# Fitting a helical minibinder to a DUF4157 domain

This site posed a problem of mixed chemistry. Its strands and helices offered tryptophan, leucine and valine side chains, which a partner could shield from water, but among them lay arginines, aspartates and a serine. A binder had to cover the greasy surface without leaving polar groups buried and unpaired.

The target was a DUF4157 domain-containing protein from Acidimicrobiia, and the binder was a 74-residue miniprotein with three helices. All structures and binding outcomes here were computed, and none was measured.

Target sequence: MTGLAGGGEGRSGRGGGRGRRRRWQPMWVERADDHVIWVGGPVPPGAAGWTLGSLVIVRRRFASHQLLLAHEAEHVRQWREKGVVGFLAWYLAGYLRGRLLGYNHGAAYRRIPAEIQADWRSRRATGMGATGSPCSG

Starting binder: EKSIEELARELVSAMREGSPESGYRKKELMAQLMRKVREALGVEPDEEGEEKVMAGVFPLIFPYAFLLDFEENQ

At the outset, the binder's second helix lay across the target's strands, its third helix reached from the loop around target Pro44 to target Val85, and the turn after its first helix hydrogen-bonded to target Ser54. At each step, a script made replacements in the parent, meaning the best binder so far.

## 1. Lys26Met/Pro45Asp

Lys26Met/Pro45Asp was predicted to strengthen binding greatly, and the variant became the parent. In helix 2, Lys26 had hydrogen-bonded to target Ser54 and rested against target Leu55. Methionine gave up that bond but touched both Leu52 and Leu55 of the target, plausibly a better match than a charge beside two leucines. Loop residue 45 went from no steady contact to grazing target Arg23, so its contribution could not be separated out.

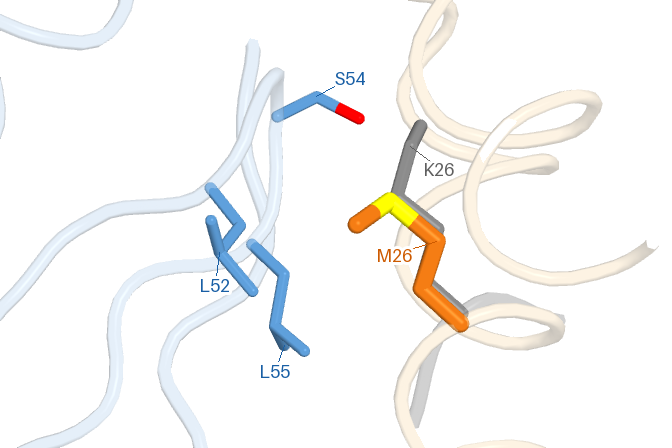
Lys26Met is shown by target Leu52, Ser54 and Leu55, with the old side chain gray, the new one orange and target residues blue. Dashes in these pictures mark polar contacts in a single prediction; the description keeps to bonds found in a majority of the models.

## 2. Pro20Phe/Glu51Trp/Phe66Trp

Pro20Phe/Glu51Trp/Phe66Trp was far inferior by the score and was discarded. At the start of helix 2, Phe20 kept proline's contact with target Arg31 but exchanged target Asp34 for His35 and Val36. In helix 3, Trp51 traded a salt bridge to target Arg59 for contact with target Pro45, and residue 66 moved from target Leu88 to Val85. Binder Tyr24 and Ala55 also lost contacts. The larger rings may have disturbed the fit.

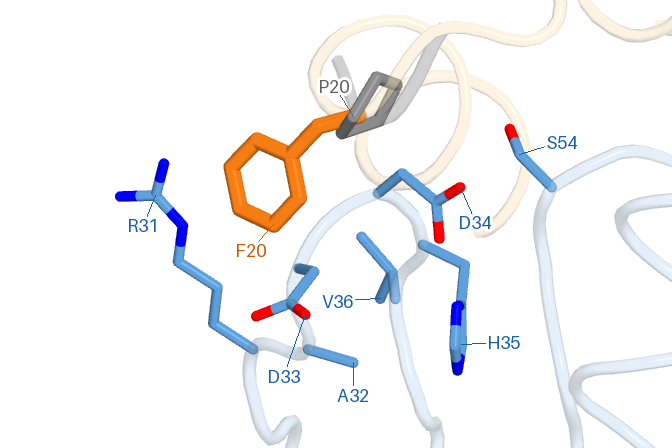
Pro20Phe is shown with target Arg31, Asp34, His35 and Val36.

## 3. Pro20Ala/Tyr24Glu

Pro20Ala/Tyr24Glu was expected to hurt badly, so the parent stayed. The Tyr24 ring in helix 2 had covered target Val29, Arg31 and Val36; glutamate only brushed the valines, and Ala20 scarcely reached the target. The backbone hydrogen bond from binder Gly18 to target Arg80 also disappeared. A carboxylate is a poor cover for valines, which may explain part of the loss.

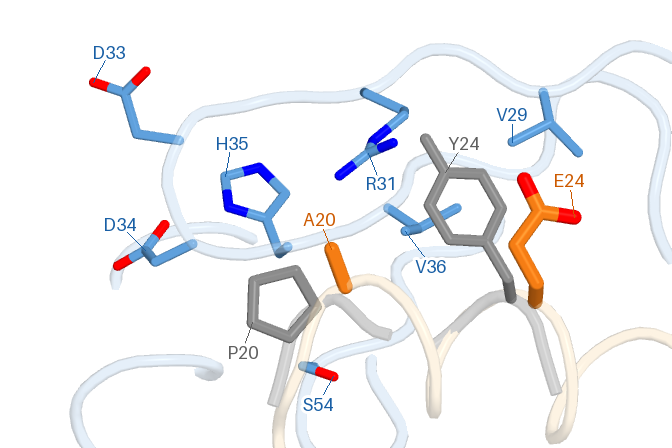
Pro20Ala/Tyr24Glu is shown against target Val29, Arg31, Asp34 and Val36.

## 4. Phe58Ile/Phe62Ile

Phe58Ile/Phe62Ile was computed to be favorable and was carried forward. In helix 3, Ile58 kept the contact with target Trp50 and added target Pro44. Residue 62 left target Leu52 and only skimmed target Leu88 and Leu92, but binder Ile61 took over at Leu52. Binder Asp69 gained target Val85, while Ala55 lost target Pro45. Smaller hydrophobic side chains may have let the helix settle more comfortably.

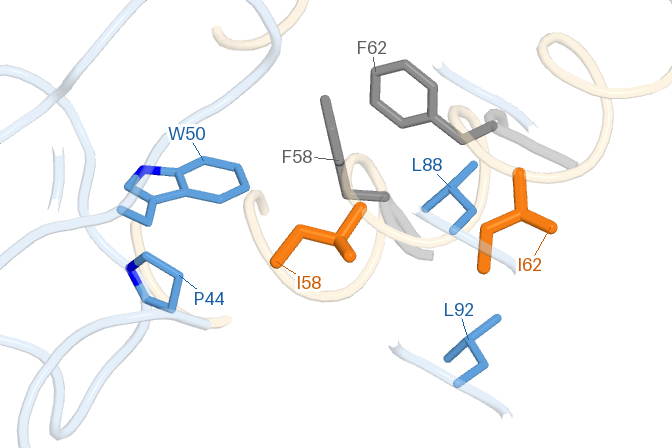
Phe58Ile/Phe62Ile is shown with target Pro44, Trp50, Leu88 and Leu92, the old binder overlaid on the new pose.

## 5. Pro20Gln/Ile58Trp

Pro20Gln/Ile58Trp was predicted to destabilize the complex severely and was dropped. Gln20 stayed on target Arg31 and exchanged its Asp34 contact for a hydrogen bond to the target's Ala32 backbone. Trp58 touched target Trp50 but not Pro44, and binder Met15 and Ile61 both lost target Leu52. The bulky indole may have propped the surfaces apart.

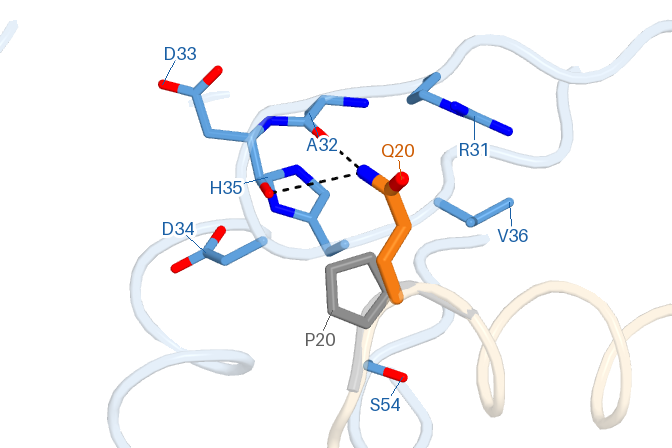
Pro20Gln is shown near target Arg31, Ala32 and Asp34.

## 6. Asp46Ser/Glu51Pro

Asp46Ser/Glu51Pro was computed to be highly unfavorable and was not kept. No reliable bound arrangement emerged. In the parent, loop residue Asp46 had no steady partner, and Glu51 lay against target Pro45. Proline lacks the backbone NH that a helix uses for hydrogen bonding, so distortion of helix 3 was one possible cause.

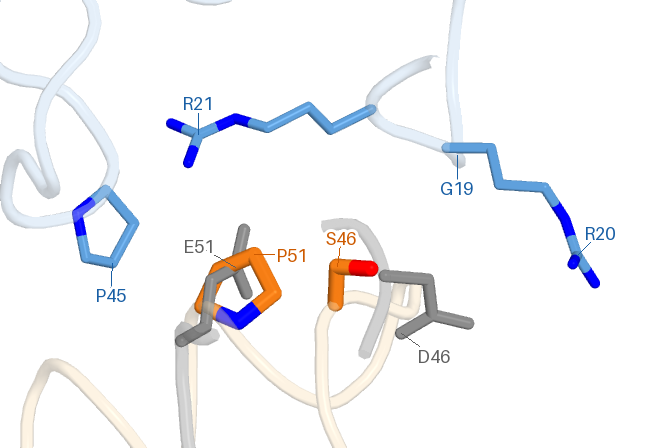
Asp46Ser/Glu51Pro is overlaid on the parent's pose, near target Arg20, Arg21 and Pro45.

## 7. Lys27Ile/Asp69His

Lys27Ile/Asp69His left predicted binding essentially unchanged, and the parent was retained. In helix 2, isoleucine touched the same target residues as lysine: Val29, Trp38 and Leu55. Lysine's hydrocarbon stem may already have supplied that packing. Near the end of helix 3, His69 simply inherited aspartate's contact with target Val85.

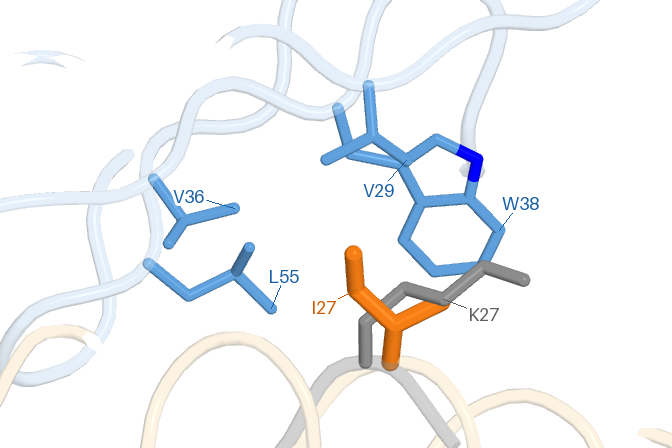
Lys27Ile is shown among target Val29, Trp38 and Leu55.

## 8. Arg16Phe/Gly18Val/Asp69Ser

Arg16Phe/Gly18Val/Asp69Ser was predicted to weaken binding and was set aside. Phe16 in helix 1 and Ser69 kept their positions' contacts with target Val84 and Val85, respectively. In the turn, Val18 leaned on target Arg80 where glycine had made a backbone hydrogen bond. Binder Ser22 and Gly23 lost their bonds to target Ser54, although binder Glu17 gained one. Valine allows fewer backbone shapes than glycine and may have reshaped the turn.

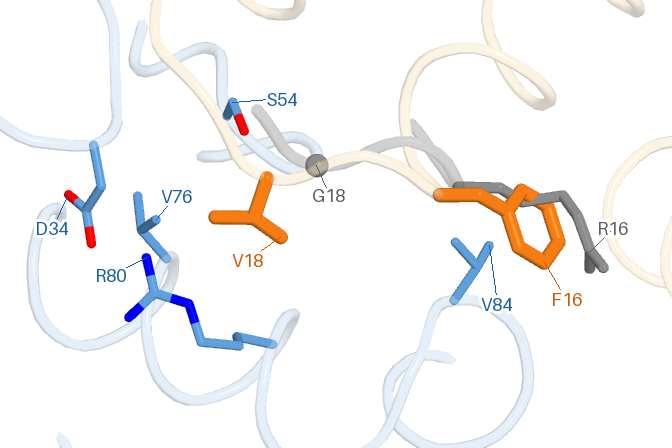
Arg16Phe/Gly18Val is shown with target Ser54, Arg80 and Val84.

## 9. Asp46Ser/Glu47Gly

By the score, Asp46Ser/Glu47Gly was far inferior, and it went no further. Residue 46 had no steady contact before or after, and Gly47 lost only glutamate's glancing contacts with target Arg14 and Arg21, yet the binder shifted position. These contacts hardly explained so large a loss. Removing two negative charges near an arginine-rich loop, or loosening the start of helix 3, might have contributed.

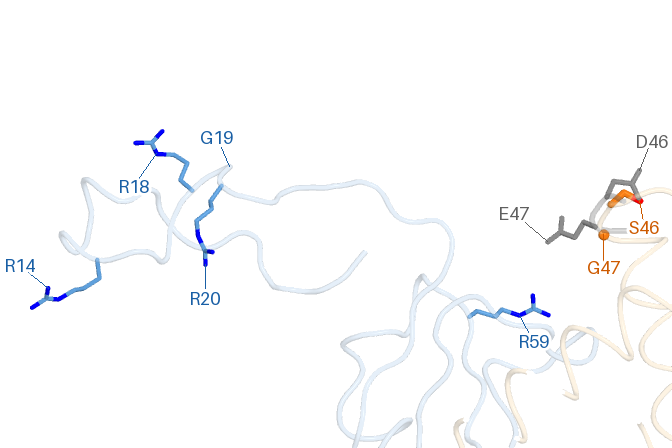
Asp46Ser/Glu47Gly is shown near target Arg14, Arg18, Arg20 and Arg59.

## 10. Ser19Thr/Met26Leu

Ser19Thr/Met26Leu was computed to be about neutral and was not adopted. Thr19 preserved the turn's backbone bond to target Ser54, while Leu26 kept target Leu55 and touched Ser54 instead of Leu52. Binder Ser22 and Gly23 again lost their bonds to Ser54, which suggested that losing them was not enough to explain step 8.

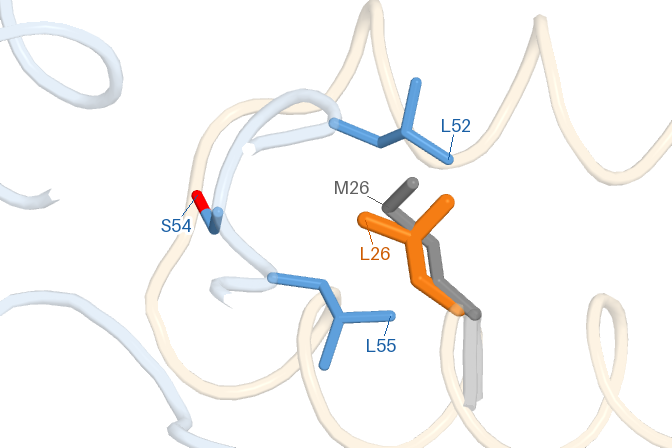
Met26Leu is shown beside target Leu52, Ser54 and Leu55.

## 11. Glu21Lys/Ile62Val

Glu21Lys/Ile62Val was expected to hurt greatly, and the parent stood. Glu21 in helix 2 had lightly touched target Arg31, whereas lysine found no steady partner. The binder shifted, and Val62 met target Leu52 rather than skimming Leu88 and Leu92. Repulsion between Lys21 and the arginine was plausible, but the smaller residue at 62 could also have mattered.

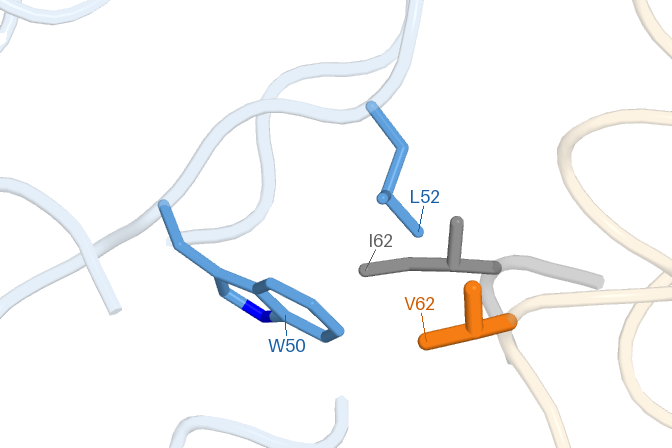
Ile62Val is shown with target Trp50 and Leu52, the old binder overlaid on the new pose.

## 12. Tyr24Gln/Glu48Ala/Ala65Glu

Tyr24Gln/Glu48Ala/Ala65Glu was predicted to weaken binding sharply and was discarded. The variant could not be placed on the target with confidence. Judging from the parent, it removed the ring covering target Val29, Arg31 and Val36, and put a charge where Ala65 in helix 3 had grazed target Val84, Val85 and Leu88. Either could have been costly; Glu48 had made no steady contact.

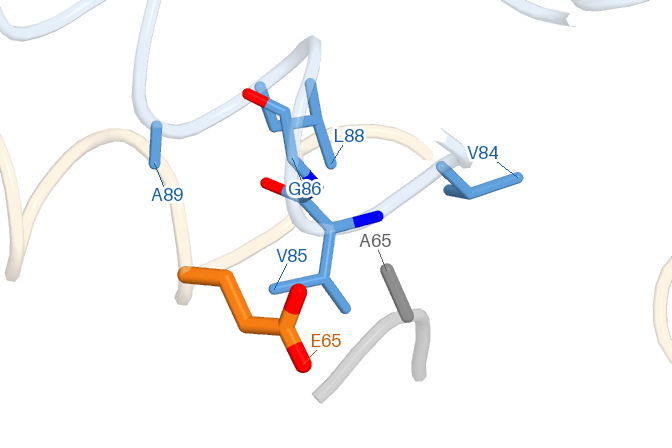
Ala65Glu is overlaid on the parent's pose, by target Val84, Val85 and Leu88.

## 13. Lys27Ile/Glu44Gly/Glu72Asp

Lys27Ile/Glu44Gly/Glu72Asp was predicted to stabilize the complex, and this variant became the parent. Ile27 again matched lysine's contacts with target Val29, Trp38 and Leu55. Neither loop residue 44 nor residue 72 in helix 3 steadily touched the target, before or after. The contacts did not explain the gain, and since Lys27Ile had also appeared in the neutral step 7, it could not be credited alone.

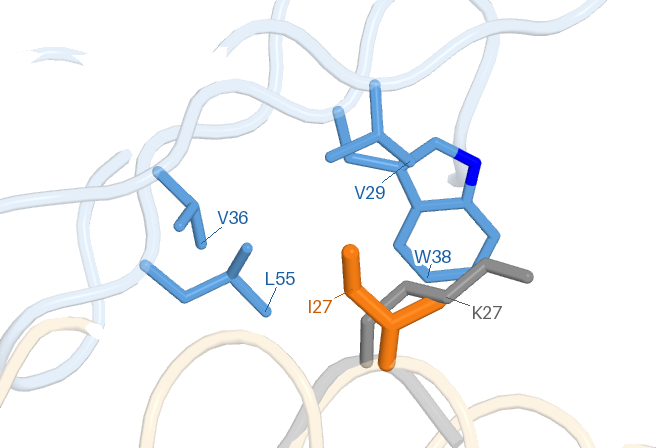
Lys27Ile is shown against target Val29, Val36, Trp38 and Leu55.

## 14. Pro20Lys/Asp69Glu

Pro20Lys/Asp69Glu was level with the parent by the score and was not kept. Lys20 still touched target Asp34 and hydrogen-bonded to the target backbone at Ala32 and Asp33. However, its charge lay near target Arg31, and binder Glu21 lost the salt bridge it had made to that arginine in this parent. These effects may have cancelled. Glu69 remained on target Val85.

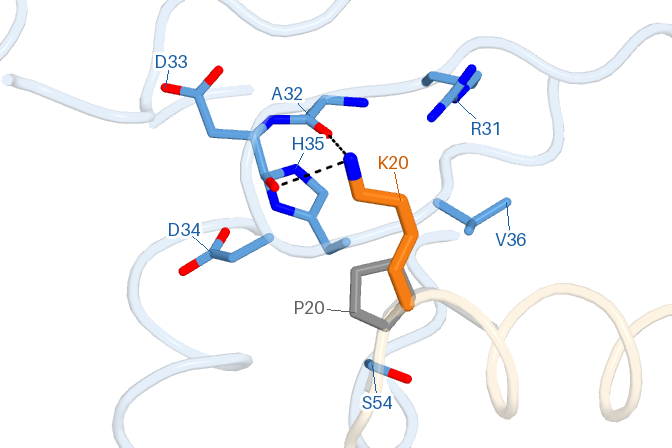
Pro20Lys is shown with target Arg31, Ala32, Asp33 and Asp34.

## 15. Pro20Val/Ala65Gly

Pro20Val/Ala65Gly was computed to be unfavorable and was dropped. Val20 kept proline's contacts with target Arg31 and Asp34, while Gly65 brushed target Val84 and Val85 but no longer Leu88. The binder shifted, bringing its Phe66 onto target Leu88, and its Glu21 lost the salt bridge. Glycine removes a methyl group and favors helices less than alanine, so it may have loosened helix 3.

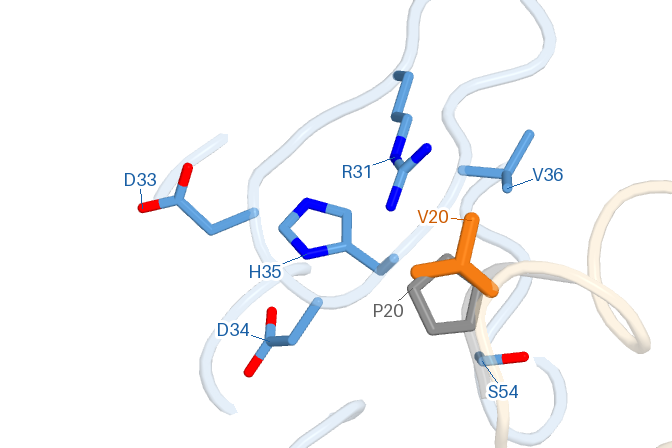
Pro20Val is shown by target Arg31 and Asp34.

## 16. Met30Leu/Ile62Phe/Phe66Asp

Met30Leu/Ile62Phe/Phe66Asp was predicted to destabilize the complex greatly and was not carried forward. In helix 2, Leu30 kept target Trp38 but exchanged Trp50 for Pro42. Phe62 reached target Leu88, where isoleucine had no steady contact, but Asp66 abandoned target Val85. Binder Ile61 lost target Leu52, and Glu21 lost its salt bridge. Reduced cover of several hydrophobic patches was a likely cause.

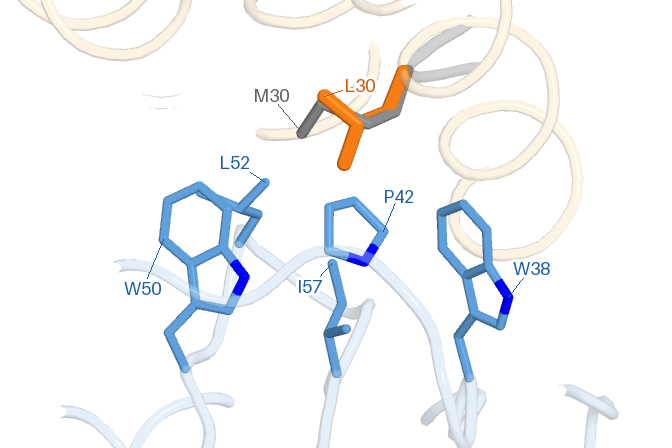
Met30Leu is shown among target Trp38, Pro42 and Trp50.

## 17. Pro20Val/Glu50Asp

Pro20Val/Glu50Asp made no appreciable difference to predicted binding, so the parent remained. Val20 again touched target Arg31 and Asp34, and binder residue 50 in helix 3 had no steady contact in either form. Binder Glu21 and Tyr24 both lost target Arg31 without evident cost. Valine thus seemed tolerable at 20, pointing toward Ala65Gly as the liability in step 15.

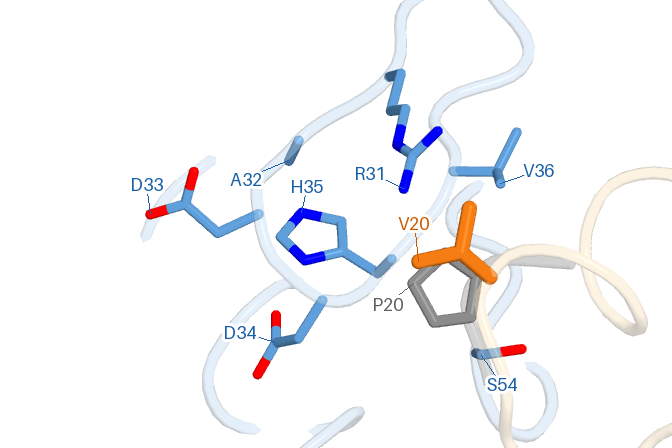
Pro20Val is shown near target Arg31, Asp33, Asp34 and Val36.

## What this target wants from a binder

The best design came from step 13 and carried Lys26Met/Lys27Ile/Glu44Gly/Pro45Asp/Phe58Ile/Phe62Ile/Glu72Asp. It was far superior to the start by the score, and its interface was predicted with confidence.

Final binder: EKSIEELARELVSAMREGSPESGYRMIELMAQLMRKVREALGVGDDEEGEEKVMAGVIPLIIPYAFLLDFEDNQ

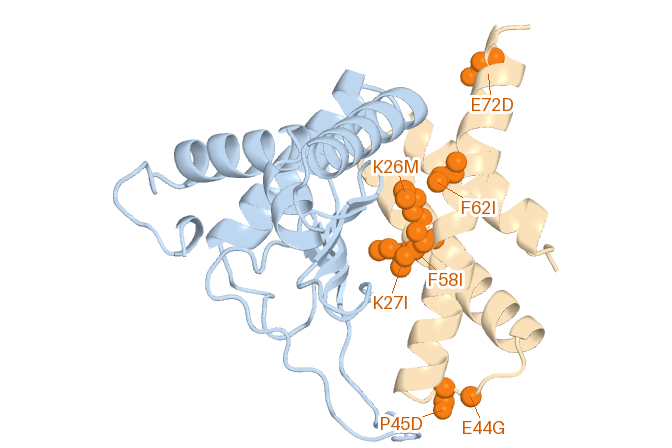
The final complex is shown with the target pale blue, the binder pale orange and side chains that differ from the start as orange spheres.

The predictions favored broad hydrophobic cover from side chains of fitting size. In helix 2, this meant an aromatic ring at 24 over target Val29 and Val36, methionine or leucine at 26 beside target Leu55, isoleucine or lysine's stem at 27, and Met30 against target Trp38 and Trp50. In helix 3, Met54 and Ile58 covered target Pro44 and Trp50, Ile61 met target Leu52, and Phe66 met target Val85. Binder Met15 spanned target Leu52, Trp79 and Val84.

Polar contacts came from the binder's turn, with Gly18 bonding to target Arg80 and Ser19 to target Ser54. The neighboring Ser22 and Gly23 bonds and the Glu21 salt bridge appeared dispensable, and positions 20 and 69 tolerated some variety.

The predictions disfavored variants with polar residues at 24, tryptophan at 58 or 66, acids at 65 or 66, lysine at 21, Pro51 or Gly65 in helix 3, or loss of the acids at 46 and 47. Because every step combined replacements, these remained inferences about individual positions.